# Antibody Fv design against a CSD domain-containing protein

The target was a CSD domain-containing protein from Pedobacter sp. HMWF019.

Target sequence: MNRTVLTGFINFINYQRKIGFITCTDTQISFILLAHDNPDLDFDKLFLNDRVTFEQRDGKYGHHAVNVRKTDSGITSVSAAP

Starting Fv, numbered sequentially along each chain: VH: QVQLQESGAELVRPGASVKLSCKASGYTITDSTMNWVKQRPGQGLEWIGNILPSKGIINYNQKFKDKATLTVDKSSNTAYIQLSSPTSEDSAVYYCTRSTPEGDYWGQGTTLTVSA VL: DIQLTQSPALMSASPGEKVTMTCSASSSIFYIYWYQQKPRSSPKPWIYLTSNLASGVPARFSGSGSGTSYSLTISSMEAEDAATYYCQQESQYFSTFGGGTKLELK

Folding the sequences together gives this model.
Amino acid sequence: MNRTVLTGFINFINYQRKIGFITCTDTQISFILLAHDNPDLDFDKLFLNDRVTFEQRDGKYGHHAVNVRKTDSGITSVSAAP
Amino acid sequence: QVQLQESGAELVRPGASVKLSCKASGYTITDSTMNWVKQRPGQGLEWIGNILPSKGIINYNQKFKDKATLTVDKSSNTAYIQLSSPTSEDSAVYYCTRSTPEGDYWGQGTTLTVSA
Amino acid sequence: DIQLTQSPALMSASPGEKVTMTCSASSSIFYIYWYQQKPRSSPKPWIYLTSNLASGVPARFSGSGSGTSYSLTISSMEAEDAATYYCQQESQYFSTFGGGTKLELK
């Protein structure tokens, strides 16, 4: 079993659905963030561009992030462009 | 078992305000976003707005901003939509829905008929 | 506001045919949801987050797409698949539905 800790940032949040997307810093791969996959994570305190660490779990339909944790206060500058 | 039970069919005269209800069971209504959706006979779905009571957030589709008022009664675990000054254009089925990561889960709908 | 355009508005298919319907967004979005609605019934979750089948949905259904172009595919039409399908997108707080694709059994 090879569970590598990855680094990324929150690229999208929908609070009503309790979902988001994390962009992996090293690979630029987008990972699905589900609140119920990360029960220790306070989803209401996540913000766009927060830096996180996480692990990849293979999912039926894509890359899922588990063990997601914020690395700082959540204040991070991002590259320009929408 | 999570269920959304909407109030029964309503027949109203134009201009008579009406309030439709959606009783949640199997969860606490303040834990999830509740949406309201309109569907006129033979037509598509129109999102009216939503309410997330735990955050005090209410959002409306601009089209319905002056027509609909969304509220929640925590003690009865019930959501409401009030329609002001109904016209024949308001005759439709009104659904309440609960937002989840896997999509909206819908009540059975309430038919509102606004007759001349 | 992001608008969703579903195409075609109406289609029919014989049993065994492959069915593909589309949902186009007016600007780029991250994902969509699909719902199935049969007459006199509430819509049901069908596909979530673009490509994930909702509970109880037959494996002959699939979803795909990115950016502004999304699709729902039925690999082999069955009579029970006749229904109207709606796509849905949402921003953080606001939601919109497509106009629907009515799929009839030929």
């Amino acid at each position: 079993m090879n569970r590598t800790v990855l680094t990324g940032f929150i690229n999208f949040i929908n609070y009503q659905r309790k979902i988001g997307f994390i962009t992996c810093t090293d690979t630029q791969i987008s990972f699905i963030l589900l609140a119920h996959d990360n029960p220790d994570l306070d989803f209401d305190k996540l913000f766009l561009n927060d830096r996180v660490t996480f692990e990849q779990r293979d999912g039926k339909y894509g890359h899922h992030a588990v063990n997601v944790r914020k690395t700082d206060s959540g204040i991070t500058s991002v590259s320009a462009a929408p | 078992q999570v269920q959304l039970q909407e109030s029964g069919a309503e027949l109203v005269r134009p201009g008579a305000s009406v309030k439709l209800s959606c009783k949640a069971s199997g969860y606490t209504i303040t834990d999830s976003t509740m949406n309201w959706v309109k569907q006129r006979p033979g037509q598509g779905l129109e999102w009216i707005g939503n309410i997330l009571p735990s955050k005090g957030i209410i959002n409306y589709n601009q089209k319905f901003k002056d027509k609909a008022t969304l509220t929640v009664d925590k003690s009865s675990n019930t959501a409401y939509i009030q329609l002001s000054s109904p016209t024949s254009e308001d005759s439709a089925v009104y659904y309440c829905t609960r937002s989840t990561p896997e999509g909206d889960y819908w009540g059975q709908g309430t038919t509102l008929t606004v007759s001349a | 506001d992001i608008q969703l355009t579903q195409s075609p508005a109406l289609m029919s298919a014989s049993p065994g045919e492959k069915v593909t319907m589309t949902c186009s967004a007016s600007s780029s979005i991250f994902y969509i949801y699909w719902y199935q609605q049969k007459p006199r019934s509430s819509p049901k979750p069908w596909i979530y987050l673009t490509s994930n089948l909702a509970s109880g949905v037959p494996a002959r259904f699939s979803g795909s797409g990115s950016g502004t172009s999304y699709s729902l595919t039925i690999s082999s039409m069955e009579a029970e698949d006749a229904a109207t399908y709606y796509c849905q997108q949402e921003s953080q707080y606001f939601s919109t539905f497509g106009g629907g694709t009515k799929l009839e059994l030929k």

All structures and binding changes described here were predicted by computation, not measured.

## 1. VL Q92K

The prediction was that, should VL Q92K be made, recognition of the target would continue essentially unaltered. The glutamine in CDR-L3 had only grazed target N14 and Q16, and the lysine found no steady partner, so little was lost or gained. The parent sequence stayed as it was.

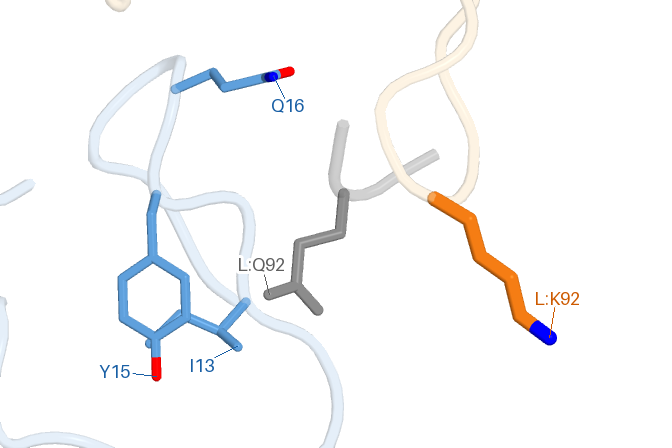
VL Q92K near target I13, Y15 and Q16, with the old side chain in gray, the new one in orange and target residues in blue. Throughout, dashed lines are the polar contacts of just the one model drawn; the text goes by what most predictions agree on, which may be fewer bonds.

## 2. VL Y33W

The VL Y33W change was predicted to be neutral for binding and was not kept. In CDR-L1, tryptophan preserved the tyrosine's packing against target R17 and also reached I19. Gains elsewhere included a salt bridge from VH E102 to target K60, while VL Y31 lost its hydrogen bond to target N14. The larger ring seemed to fit without net benefit.

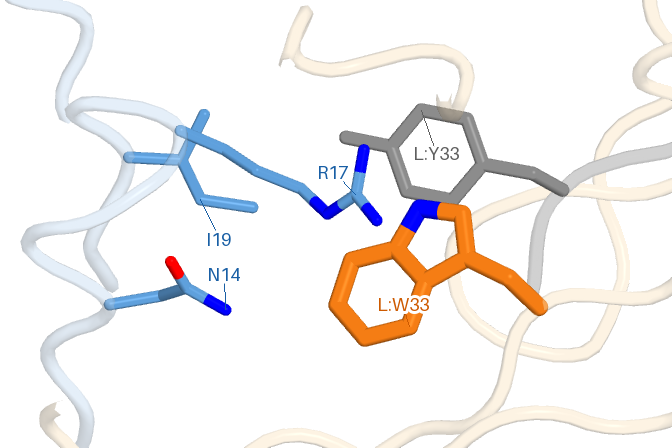
VL Y33W beside target N14, R17 and I19.

## 3. VH D104F

Modelled in complex with the target, the VH D104F variant seemed a weaker binder and was dropped. The CDR-H3 aspartate had formed a salt bridge with target R17, which phenylalanine cannot do. That loss was the likely cause, although the variant could not be placed reliably.

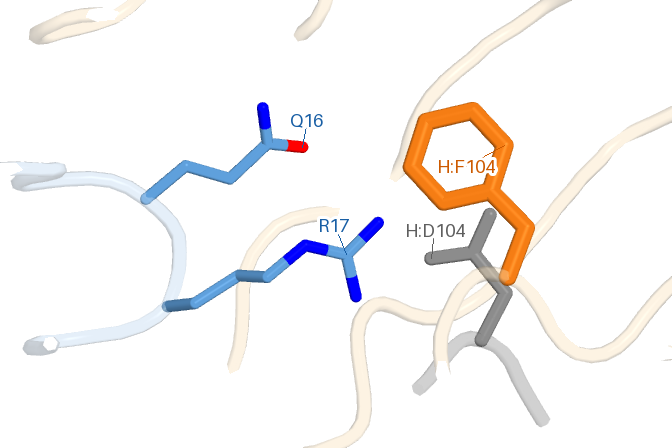
VH D104F with target Q16 and R17.

## 4. VL E90R

Swapped into the parent sequence, VL E90R severely impaired predicted binding and was rejected. The CDR-L3 glutamate had hydrogen-bonded to target N14 and lain against R17, forming a salt bridge with it. The variant's pose was uncertain, but reversing the charge probably turned attraction to R17 into repulsion.

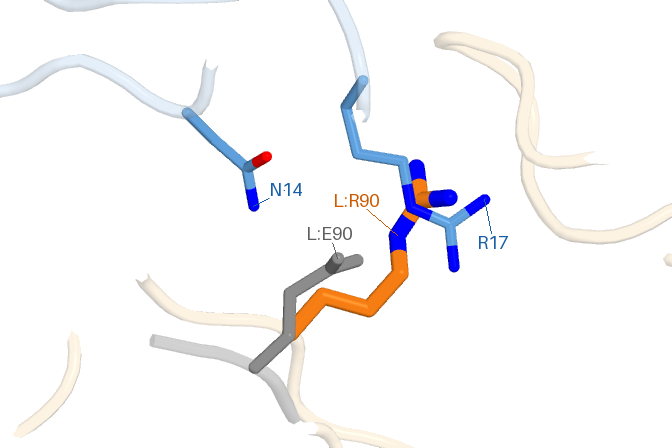
VL E90R laid onto the earlier design's pose, with target N14 and R17.

## 5. VL Q92Y

With VL Q92Y, computed binding came out about equal to that of the parent sequence, which was retained. The tyrosine leaned on P82, the last residue of the target sequence, and the VH D31 backbone gained a hydrogen bond to target K18. As in step 1, the side chain at VL 92 appeared to matter little.

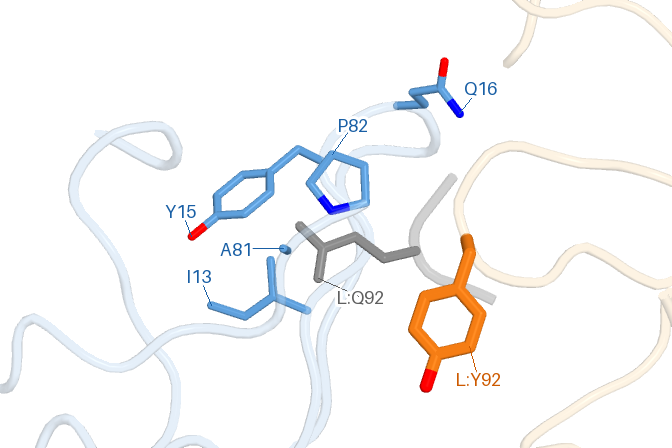
VL Q92Y with target I13, Y15, Q16, A81 and P82.

## 6. VH K55R

Should VH K55R be made, the model indicated, recognition of the target would improve greatly. The CDR-H2 lysine had only brushed target D44, whereas arginine packed against Y15 and hydrogen-bonded to the D44 backbone. Its flat guanidinium group can lie against a ring while donating hydrogen bonds, which plausibly suited this loop region.

Elsewhere, VL Y48 engaged target K60 and Y61, and VH S99 met target Q16. VL Y31 lost contacts with target N14 and I19, and VL Y93 stopped packing against target Q16. This variant became the parent sequence.

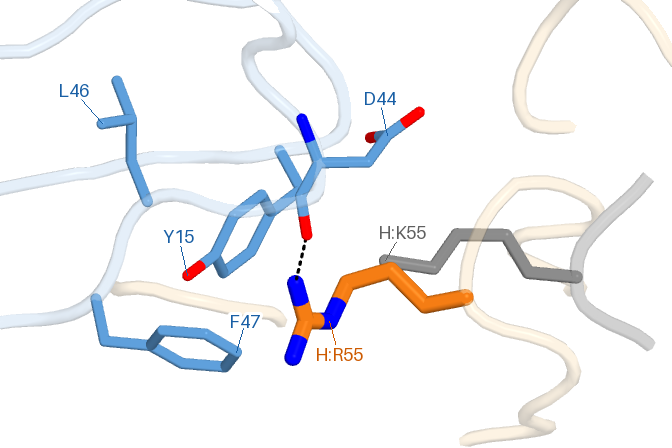
VH K55R among target Y15, D44, L46 and F47.

## 7. VL Y93G

The VL Y93G change hurt predicted binding and was discarded. In the new parent sequence, this CDR-L3 tyrosine rested against target Y15, and its backbone hydrogen-bonded to Q16. Glycine hardly reached Q16, the pose shifted, and VL Y48 lost its hold on target K60 and Y61. Both the missing ring and a more flexible loop may have contributed.

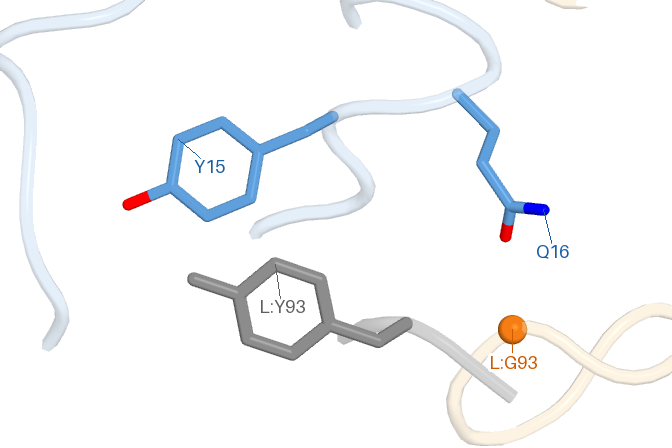
VL Y93G with target Y15 and Q16.

## 8. VL Y93N

The modelled VL Y93N variant appeared to bind more weakly and was set aside. Asparagine only skimmed target Y15 and Q16, and neighbouring VL E90, S91 and Q92 lost contacts with target N14 or Y15. A small polar side chain apparently could not stand in for the ring.

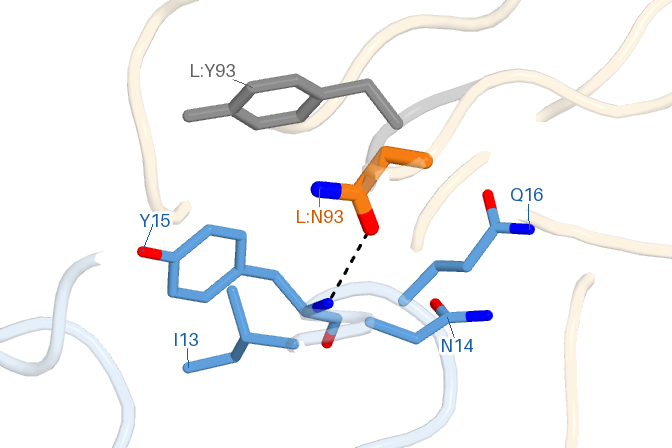
VL Y93N alongside target I13, N14, Y15 and Q16.

## 9. VL L49V

Introduced into the parent sequence, VL L49V impaired computed binding and was not kept. The CDR-L2 leucine had packed against target I19 and Y61; the shorter, β-branched valine met F21 and I32 instead. VL Y48 lost target K60 and Y61, and VH R55 lost its bond to the target D44 backbone. The new contacts presumably did not repay these losses.

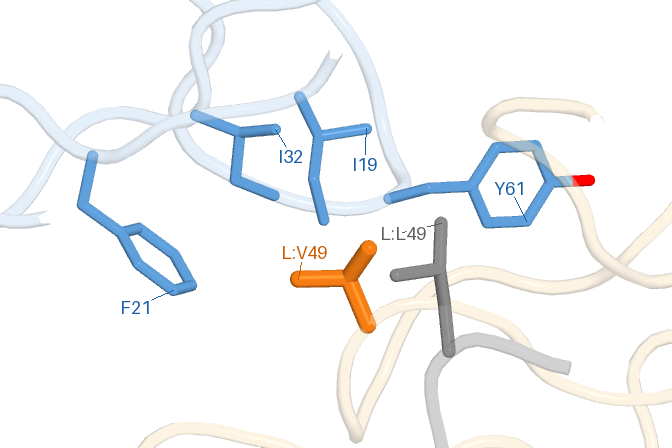
VL L49V among target I19, F21, I32 and Y61.

## 10. VL Y48W

With VL Y48W, predicted binding came out weaker than for the parent sequence, so this framework tyrosine stayed. Tryptophan still lay against target Y61 but lacked the hydrogen bond to K60, and adjacent VL L49 lost its packing with target I19 and Y61. The missing hydroxyl and added bulk were both plausible causes.

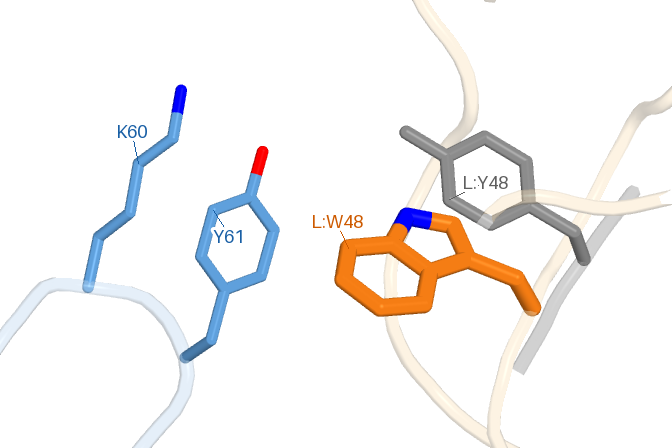
VL Y48W beside target K60 and Y61.

## 11. VH R55F

Recognition of the target was expected to deteriorate should VH R55F be made, and arginine was retained. Phenylalanine packed against target Y15 and D44 but could not donate the hydrogen bond to the D44 backbone. Packing alone seemed to supply only part of what arginine offered.

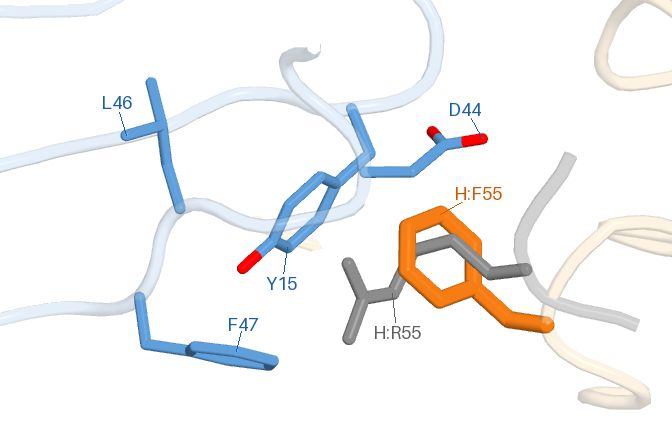
VH R55F with target Y15, D44, L46 and F47.

## 12. VL Q88E

The VL Q88E change hurt predicted binding badly and was rejected. In CDR-L3, the glutamine's hydrogen bond to target R17 became a salt bridge, which looked favorable in isolation. However, VH D104 and VL E90 already paired with that arginine, so another carboxylate may have brought repulsion and a cost for shedding water. VL E90 and S91 also lost contacts with target N14.

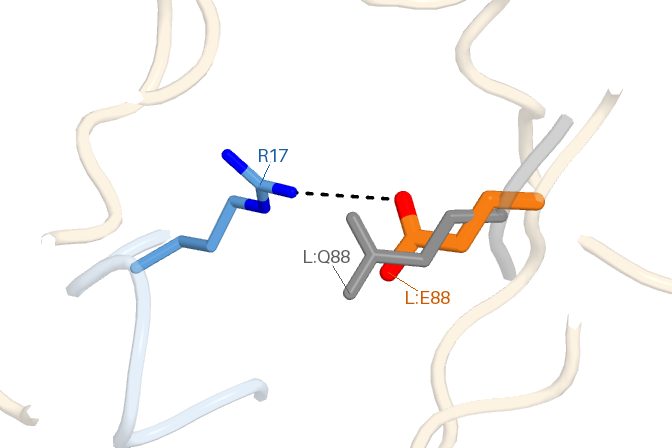
VL Q88E next to target R17.

## 13. VL L49D

In the model, the VL L49D variant seemed a far weaker binder, and it was dropped. No reliable pose emerged, so its contacts could not be read. Aspartate probably placed a charge where leucine had provided nonpolar packing against target I19 and Y61.

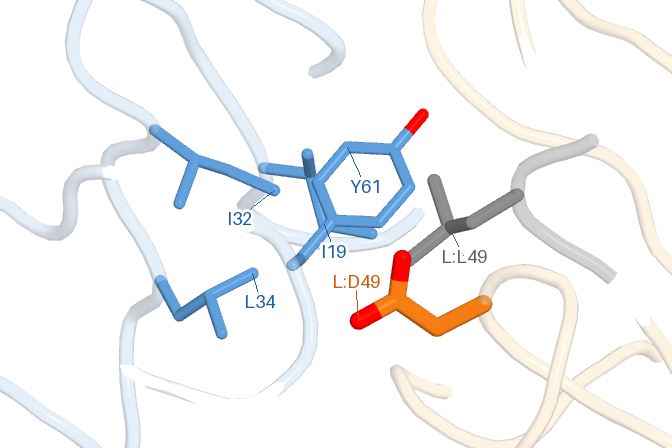
VL L49D with target I19, I32, L34 and Y61.

## 14. VL Y93F

Swapped into the parent sequence, VL Y93F did not appreciably alter predicted binding and was not carried forward. Phenylalanine kept the packing against target Y15, though not the backbone hydrogen bond to Q16. Together with steps 7 and 8, this suggested that the ring mattered and the hydroxyl was dispensable.

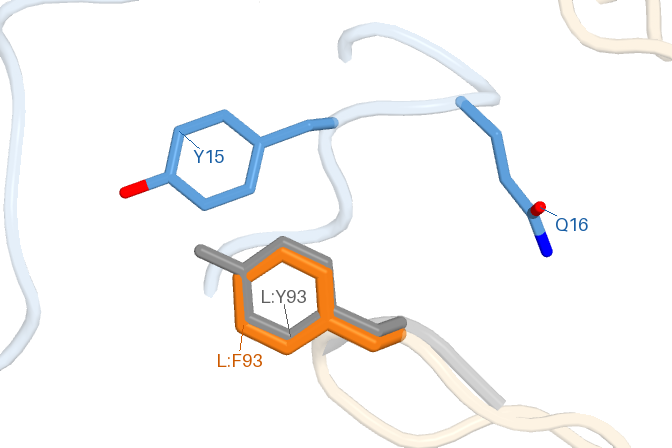
VL Y93F beside target Y15 and Q16.

## 15. VL S91K

With VL S91K, computed binding came out weaker, and the parent sequence stood. The backbone of this CDR-L3 serine had hydrogen-bonded to target N14, whereas lysine made no lasting contact. The pose shifted, and hydrogen bonds from VH R55 to target D44 and from VL Y48 to target K60 disappeared. The long, charged side chain may not have fitted the original arrangement.

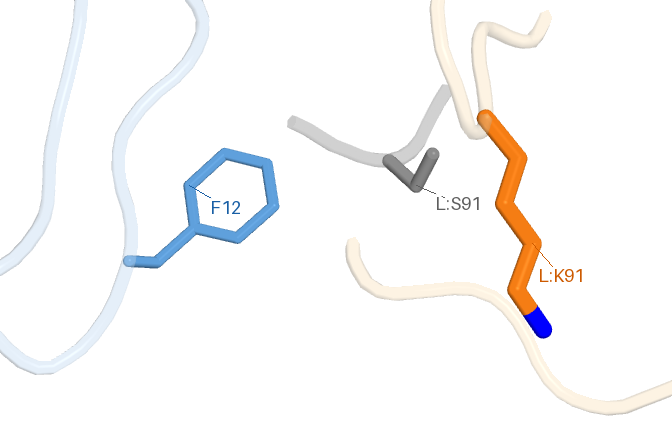
VL S91K near target F12.

## 16. VH R55I

Were VH R55I made, recognition of the target was predicted to deteriorate sharply, so the change was discarded. Isoleucine touched target D44 but gave up both the bond to its backbone and the packing against Y15. Phenylalanine had kept that packing and suffered less, consistent with both of arginine's contacts contributing.

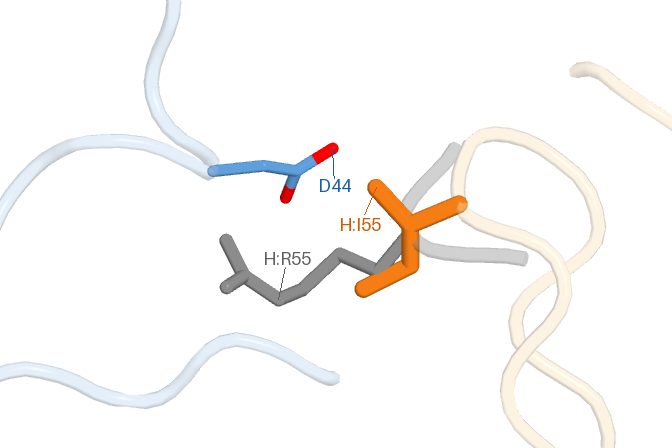
VH R55I with target D44, the old binder laid onto the new pose.

## 17. VL F30L

The VL F30L change was predicted to hurt binding and was not kept. In CDR-L1, leucine met the same target residues, F12 and F21, so the local contacts did not explain the result. An aromatic ring may have matched those rings better, or losses elsewhere, such as VL L49 leaving target Y61, may have counted.

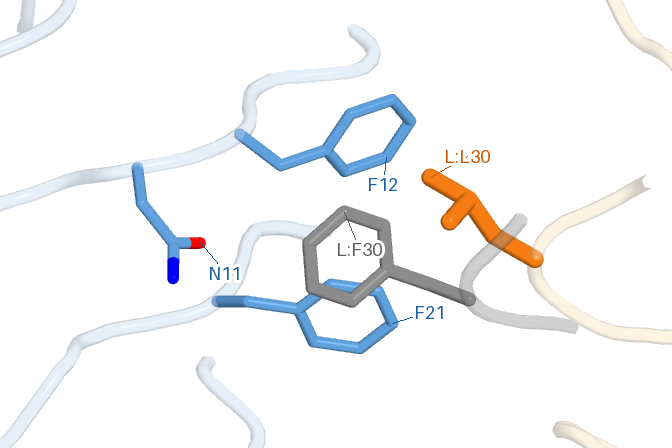
VL F30L with target N11, F12 and F21.

## 18. VH L52I

Modelled with the target, the VH L52I variant seemed a stronger binder and was kept. The CDR-H2 leucine had scarcely reached target Y15 and Q16, while isoleucine packed against both, perhaps because branching nearer the backbone filled the space better. VH T33 gained a hydrogen bond to the target Q16 backbone, VH R55 packed against target D44, and VL Y31 regained its bond to target N14. Some packing was lost, including that of VL L49 with target I19.

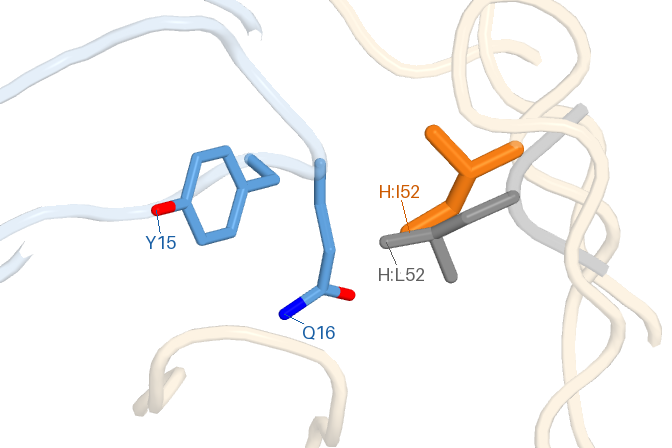
VH L52I beside target Y15 and Q16.

## Final design and target preferences

The best design carried VH L52I/K55R and was predicted, in a confidently modelled complex, to bind far better than the starting Fv.

Final sequence: VH: QVQLQESGAELVRPGASVKLSCKASGYTITDSTMNWVKQRPGQGLEWIGNIIPSRGIINYNQKFKDKATLTVDKSSNTAYIQLSSPTSEDSAVYYCTRSTPEGDYWGQGTTLTVSA VL: DIQLTQSPALMSASPGEKVTMTCSASSSIFYIYWYQQKPRSSPKPWIYLTSNLASGVPARFSGSGSGTSYSLTISSMEAEDAATYYCQQESQYFSTFGGGTKLELK

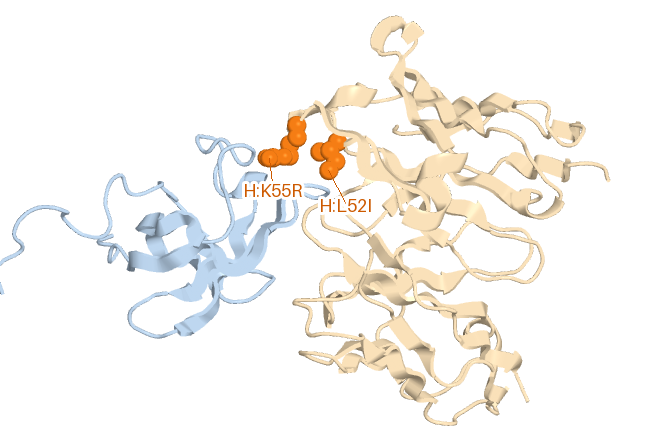
The whole final complex, with the target in pale blue, the binder in pale orange and the VH L52I/K55R side chains as orange spheres.

The predictions favored surrounding target R17 with acidic side chains at VH 104 and VL 90 and a neutral amide at VL 88. Around target Y15, Q16 and D44, where both improvements arose, they favored arginine at VH 55, isoleucine at VH 52 and tyrosine or phenylalanine at VL 93. In the final model, VH R55 also formed a salt bridge with target D44.

Aromatic VL F30 and Y31 covered target F12 and F21, while VL Y48 and L49 held the target loop bearing K60 and Y61. VL 33 and VL 92 tolerated the changes tried in the starting design, without benefit.

The predictions argued against removing or reversing the acids around target R17, adding another at VL 88, or placing aspartate at VL 49 or lysine at VL 91. They also disfavored nonpolar residues at VH 55, loss of the ring at VL 30 or VL 93, a shorter side chain at VL 49 and a bulkier ring at VL 48.